# Editing a minibinder against a bacterial pyrophosphokinase

The target is 2-amino-4-hydroxy-6-hydroxymethyldihydropteridine pyrophosphokinase, an enzyme of bacterial folate synthesis.

Target sequence: MARAFIGIGSNIEPAENVWAAIRSIALQTRLIGVSMVYCTDVLGRPEQPSYYNCVVEIETEAPPAEVKYGLLRAIENNLGRKRTEEKYAPRTIDLDLIVYGDLAMDAEGIRLPDSEILERPFLAIPLFELAPDLVLAGYGLRIDEVAARLSQDGMKPLKDYVKLLREEASHGFVFNFSGTCHSPSA

Starting minibinder, 90 residues: GDEERKERIKEKVEEIKEEYEKYEFYGVELEIDENNNVVVYLDGEILFKKKLDDVEDVKLLLLIPEFGAALIVFKDKNGNKFLVFINEKK

The target site has a mostly helical face, where hydrophobic W19, A20 and L27 lie among acidic E13 and E16, basic R23 and polar S24. Beside it runs a strand, G172 to F177. The starting binder meets these surfaces mainly with its fourth, fifth and sixth strands.

Every structure and outcome here is computed, and none is measured. Each variant is built on and compared with the best design so far, called the working design.

## 1. F67K/F85K/N87F

F67K/F85K/N87F scores below the starting design. On the binder's sixth strand, F85 packs against target R23 and F173. Lysine keeps the F173 contact but puts a positive charge near R23, a plausible source of repulsion. In a binder loop, K67 loses touch with target Q28, while F87 gains packing on target L27. The effects of the three edits cannot be separated.

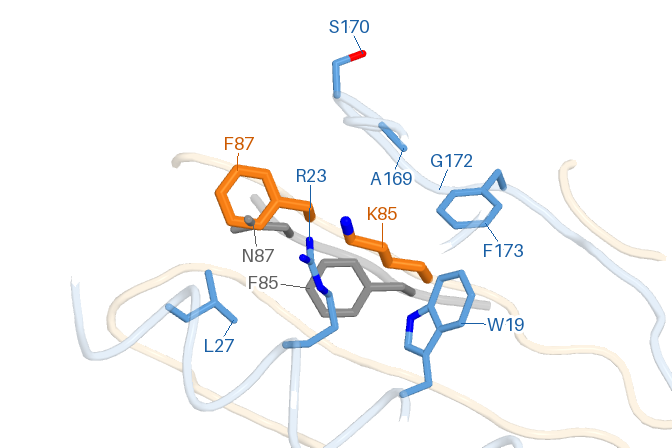
F85K and N87F near target R23, L27 and F173, with old side chains in gray, new ones in orange and target residues in blue. Dashes in these pictures mark polar contacts in a single prediction; a bond that most other predictions lack is treated as absent in the text.

## 2. I86T

I86T scores about level with the starting design and is not kept. This sixth-strand isoleucine has no lasting contact with the target, and threonine only grazes target G172, so the position seems peripheral.

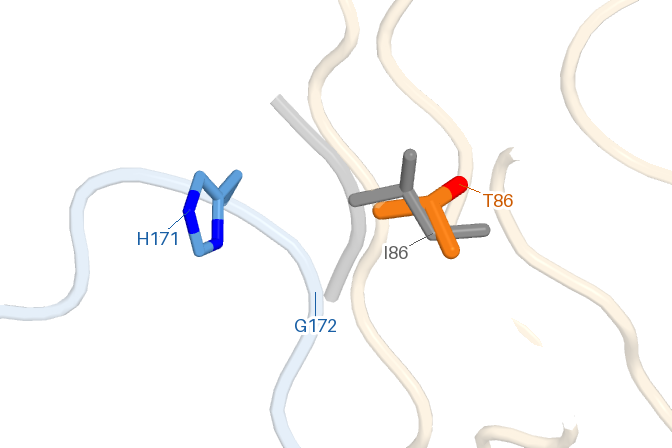
I86T beside target H171 and G172.

## 3. L62V/A69I

The calculation disfavors L62V/A69I. The larger I69, on the binder's fifth strand, reaches target W19 and L27, but the shorter V62, on the fourth, gives up target A20. Binder L71 also loses A20, so the added packing may not repay what is lost around that small residue.

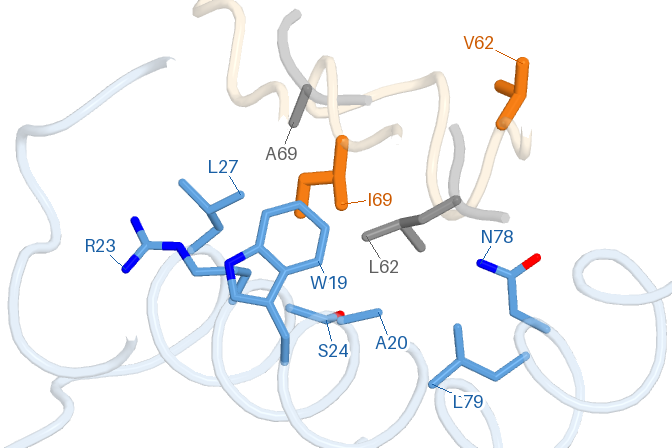
L62V and A69I with target W19, A20 and L27.

## 4. V73L/F82I

V73L/F82I is a poorer predicted binder. Leucine at binder position 73 rests against target E16, as valine does. On the sixth strand, F82 spans target V174 and N176, whereas isoleucine reaches only V174. The smaller footprint could explain the drop, though neither edit is tested alone.

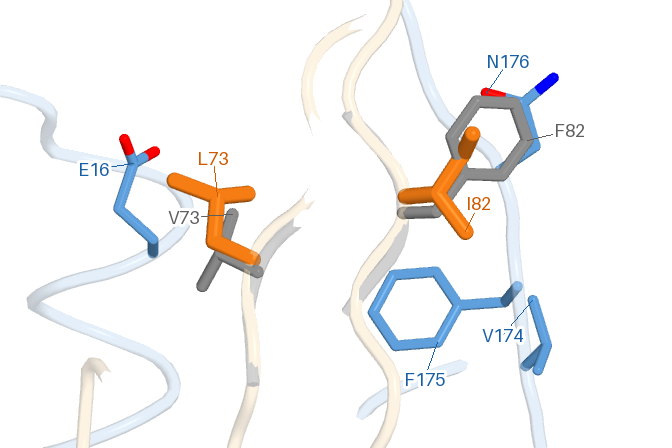
F82I and V73L with target E16, V174 and N176.

## 5. F85I

F85I leaves the prediction essentially unchanged, and the starting design stays. Isoleucine trades packing on target R23 for target W19, keeps packing on target F173 and forms a backbone hydrogen bond with it. An aromatic ring appears dispensable here.

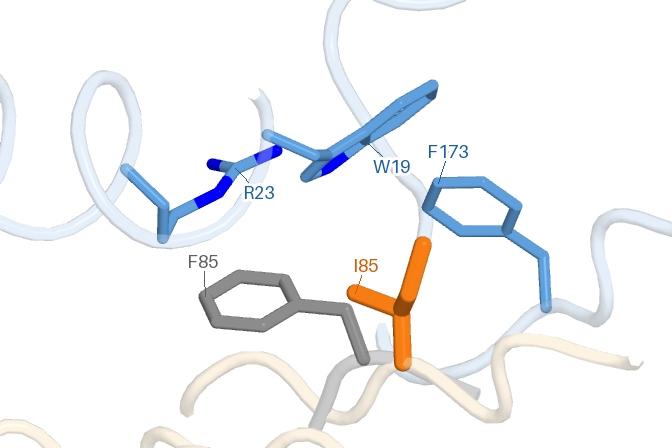
F85I among target W19, R23 and F173.

## 6. I64T/V73L/G79P

I64T/V73L/G79P scores far below the starting design, and the binder can no longer be placed reliably. Beforehand, binder I64 touches target S24, V73 touches target E16, and G79 has no steady partner. Proline lacks a backbone NH and often disrupts strands, so P79 may distort the binder's sixth strand, but the other edits could contribute.

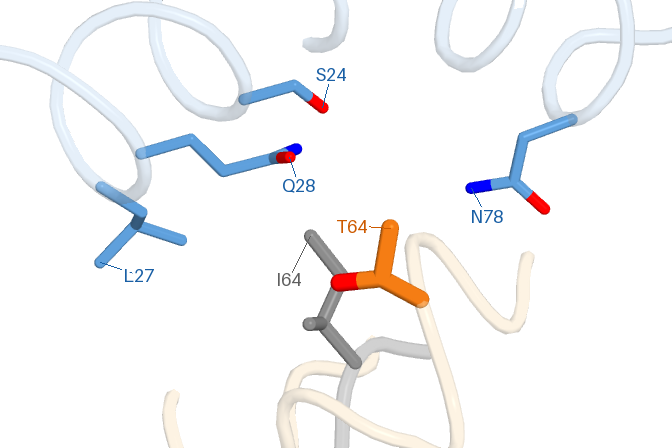
I64T laid onto the earlier design's pose, near target S24, L27 and Q28.

## 7. I64L

I64L is predicted to boost binding and becomes the working design. Both side chains pack against target S24 from the fourth strand, and binder K59 actually loses its salt bridge to target E16. The contacts do not explain the gain. Leucine branches farther from the backbone and may simply fit more comfortably.

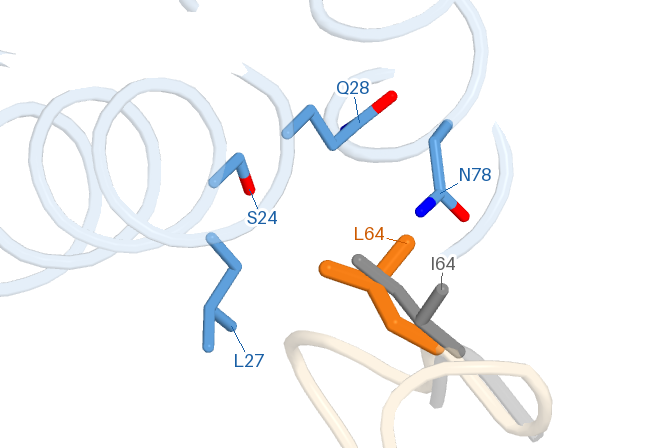
I64L near target S24, L27, Q28 and N78.

## 8. K81M/L83I

The calculation favors K81M/L83I, and both sixth-strand edits are carried forward. Binder K81 forms salt bridges with target E13 and E16. Methionine gives these up but adds packing on target A15 and F177, while keeping the backbone hydrogen bond to F177. Binder I83 retains leucine's contacts with target E16, W19 and F175.

Meanwhile, binder K59 and K75 pick up salt bridges to target E16 and E13, respectively. One reading is that the binder gains hydrophobic contact while other lysines take over the charge pairing.

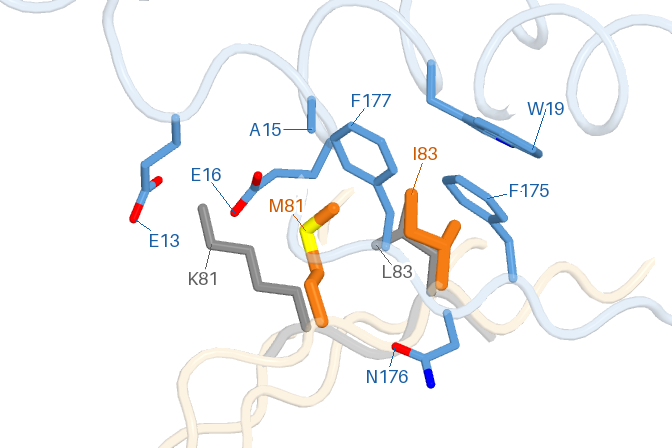
K81M and L83I with target A15, E16, W19, F175 and F177.

## 9. D43Y/L62Q/F67N

D43Y/L62Q/F67N is computed to be unfavorable. In the binder's loops, Y43 loses aspartate's hydrogen bond to target H171, and N67 keeps target L27 but loses Q28. Binder Q62 replaces leucine's packing on target S24 with hydrogen bonds to target S24 and N78. These new bonds apparently fail to offset the losses, perhaps because polar groups must shed water to form them.

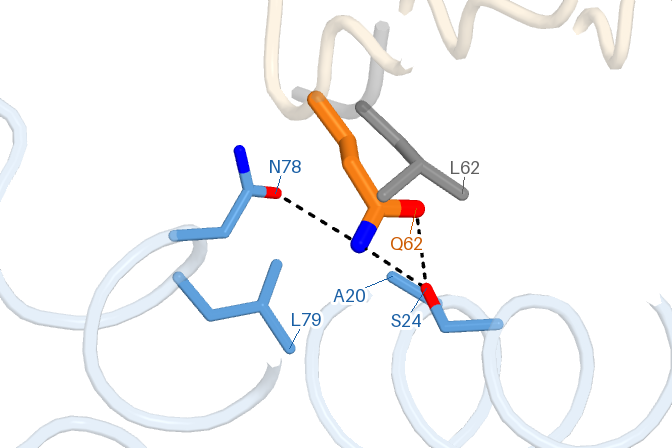
L62Q near target S24, N78 and L79.

## 10. V73T/I83L

V73T/I83L scores below the working design. Restoring binder L83 preserves the contacts with target E16, W19 and F175, and position 73 only brushes E16 either way. Binder K75, however, loses its salt bridges to target E13 and E16. The cost may be indirect, and either edit could be responsible.

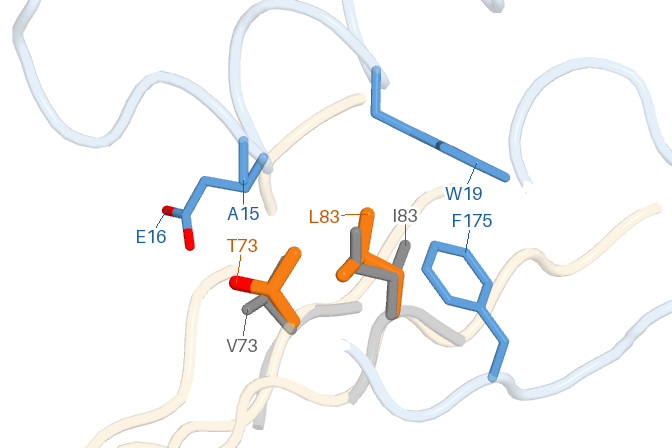
I83L and V73T with target E16, W19 and F175.

## 11. I83R

I83R is predicted to diminish binding sharply, and no dependable pose emerges. Binder I83 lies against target W19 and F175 and pairs its backbone with F175. A long, charged arginine probably cannot be accommodated in this aromatic patch without upsetting the strand pairing.

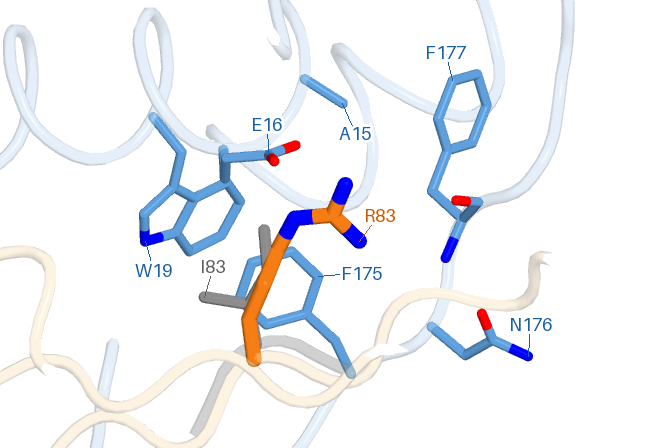
I83R with target E16, W19, F175 and F177.

## 12. L61Y/F85E/E88L

L61Y/F85E/E88L is a better predicted binder and becomes the working design. Binder E85 keeps phenylalanine's backbone bond to target F173 and adds one to G172, along with a salt bridge to target R23 and a hydrogen bond to target W19. A carboxylate can complement both the arginine's charge and the tryptophan's ring NH.

On the fourth strand, Y61 gives up packing on target A20 and L79 and gains a hydrogen bond to target E13. Binder L88, in a loop, just reaches target H171. The contacts make F85E the likeliest contributor, but it is not isolated.

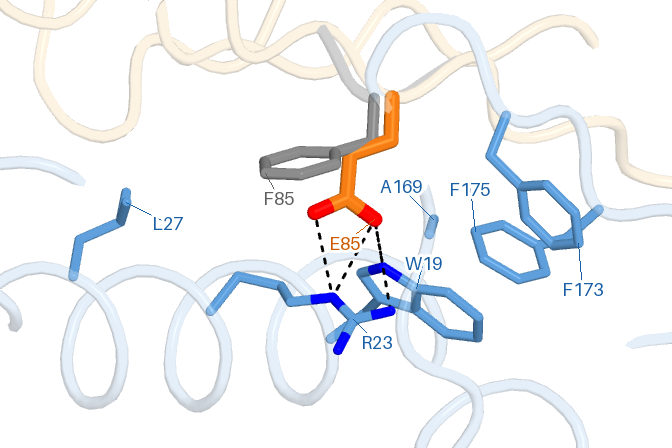
F85E with target W19, R23 and F173.

## 13. F48Q/L60V/K89R

F48Q/L60V/K89R is strongly disfavored by the calculation. On the binder's third strand, F48 packs against target V174, which glutamine hardly reaches, and neighboring L47 loses V174 too. Binder V60 drops a backbone hydrogen bond to target K82, while loop position 89 stays out of contact. Uncovering the hydrophobic V174 is a plausible part of the cost.

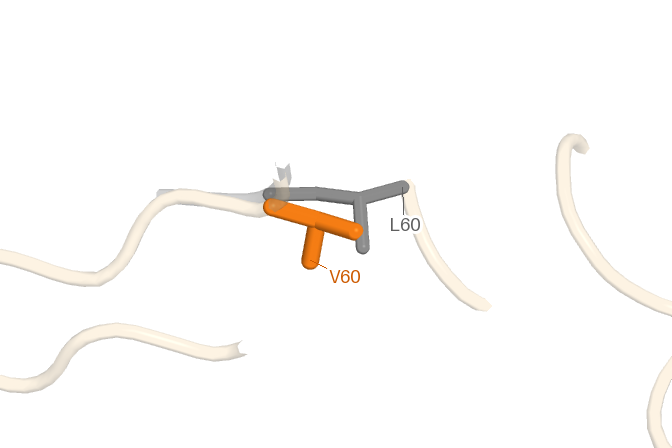
L60V, with no target residue close enough to be drawn.

## 14. K59S/I83V

K59S/I83V scores below the working design, and the pose shifts. Serine cannot make binder K59's salt bridge to target E13. The smaller V83 still touches target W19 but exchanges F175 and F177 for F173, and its backbone bond moves from target F175 to G172. This suggests that the binder slides along the target strand, though either edit could trigger the move.

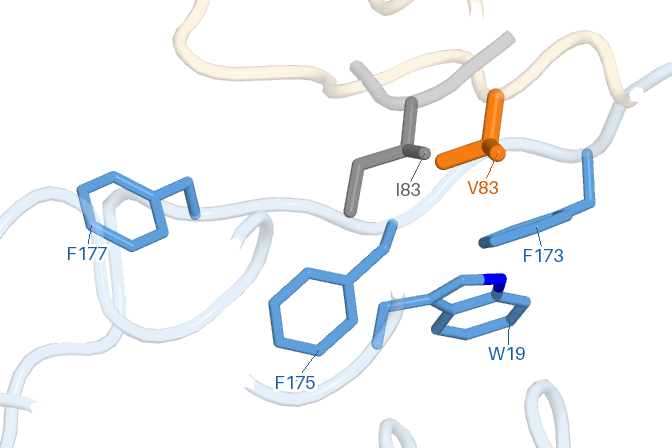
I83V with target W19, F173, F175 and F177.

## 15. Y61L

The reversion Y61L is computed to be about neutral, so tyrosine stays. Leucine loses the hydrogen bond to target E13, keeps E16 and regains A20. Binder L62 and L64 return to target S24 as L63 loses its packing. The two arrangements seem comparable, which suggests that the gain in variant 12 owes little to tyrosine.

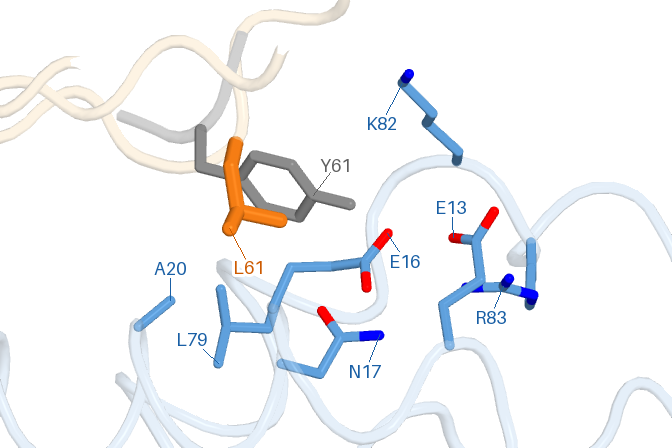
Y61L near target E13, E16 and A20.

## 16. L60Q/F82Q

L60Q/F82Q is a far poorer predicted binder, with no trustworthy placement on the target. In the working design, the backbone of binder L60 bonds to target K82, and binder F82 rests on target N176. Making both strand positions polar might weaken the interface or the binder's own fold, but there are no new contacts to settle which.

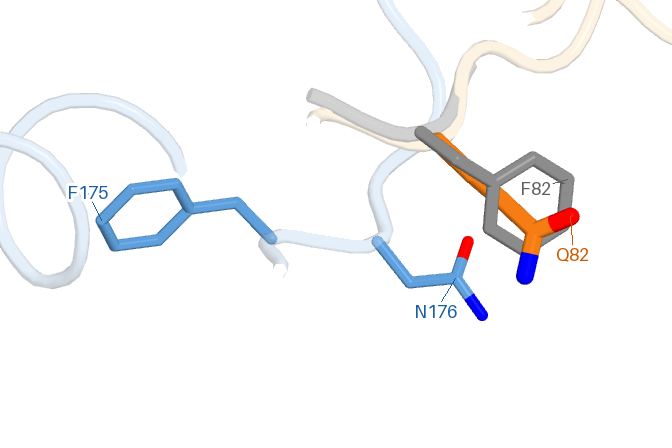
F82Q laid onto the earlier design's pose, beside target F175 and N176.

## 17. L62D/L71E

L62D/L71E is computed to be highly unfavorable and yields no reliable complex. Binder L71, on the fifth strand, covers target W19 and A20, while L62 makes a backbone hydrogen bond to target N78. Burying a carboxylate on that hydrophobic patch is probably costly, although the share of each edit is unknown.

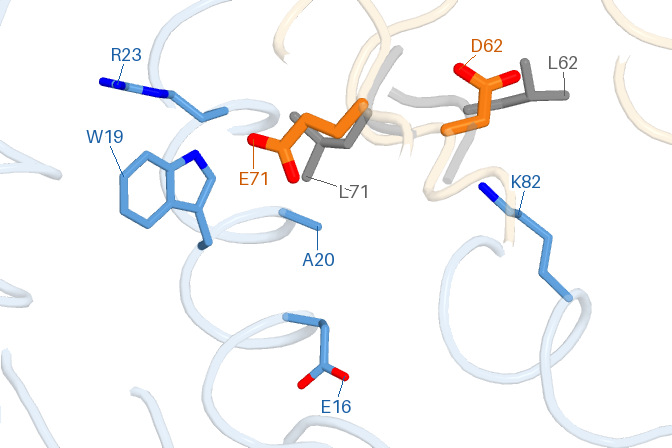
L71E and L62D laid onto the earlier design's pose, near target W19, A20 and R23.

## 18. Y61R

Y61R is predicted to diminish binding. Arginine replaces tyrosine's hydrogen bond to target E13 and packing on E16 with a salt bridge to E16 and a hydrogen bond to target N17. Farther away, binder L64 leaves target L27 and Q28 for A74 and N78, and binder N87 loses its backbone bond to target H171. An attractive local charge pair may come at the expense of the wider fit.

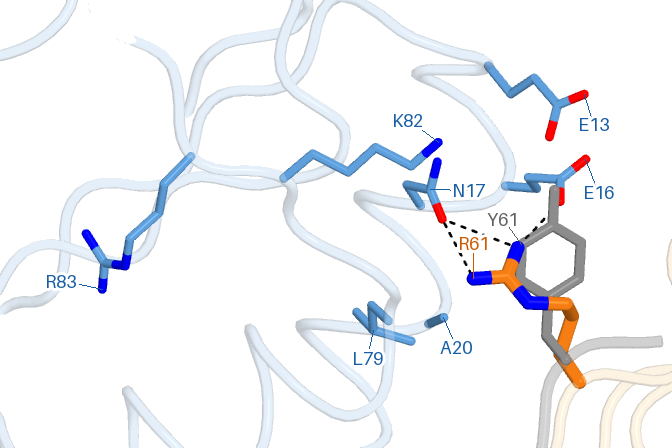
Y61R near target E13, E16 and N17.

## What this target wants from a binder

The best design is variant 12, which scores far above the start and carries L61Y/I64L/K81M/L83I/F85E/E88L.

Final sequence: GDEERKERIKEKVEEIKEEYEKYEFYGVELEIDENNNVVVYLDGEILFKKKLDDVEDVKLYLLLPEFGAALIVFKDKNGNMFIVEINLKK

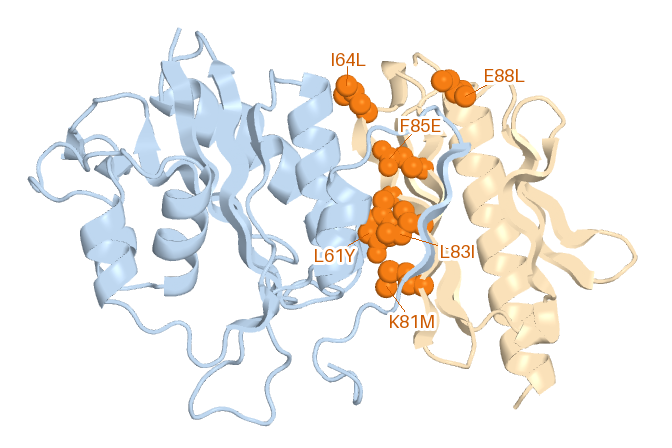
The final complex, with the target in pale blue, the binder in pale orange and side chains that differ from the start as orange spheres.

The predictions favor a binder whose sixth strand pairs with target G172 to F177 through positions 81, 83 and 85. Methionine at 81 and isoleucine at 83 are favored as a pair, covering target A15, W19, F175 and F177. At binder position 85, phenylalanine and isoleucine score alike, while the best design uses glutamate to engage target R23 and W19.

Around that strand, the predictions favor keeping hydrophobic cover: binder L47 and F48 on target V174, L71 on target W19 and A20, and F82 on target N176. Leucine is preferred to isoleucine at binder position 64, and either tyrosine or leucine suits 61. Binder K59 and K75 supply charge partners for target E13 and E16.

The clearest things to avoid are arginine at binder position 83 and, less severely, at 61. Combined edits also argue, with less certainty, against lysine at 85, valine at 83, proline at 79, and polar replacements at 48, 71 or 82. In these models, charge works best where it meets a partner while leaving the hydrophobic packing and strand pairing intact.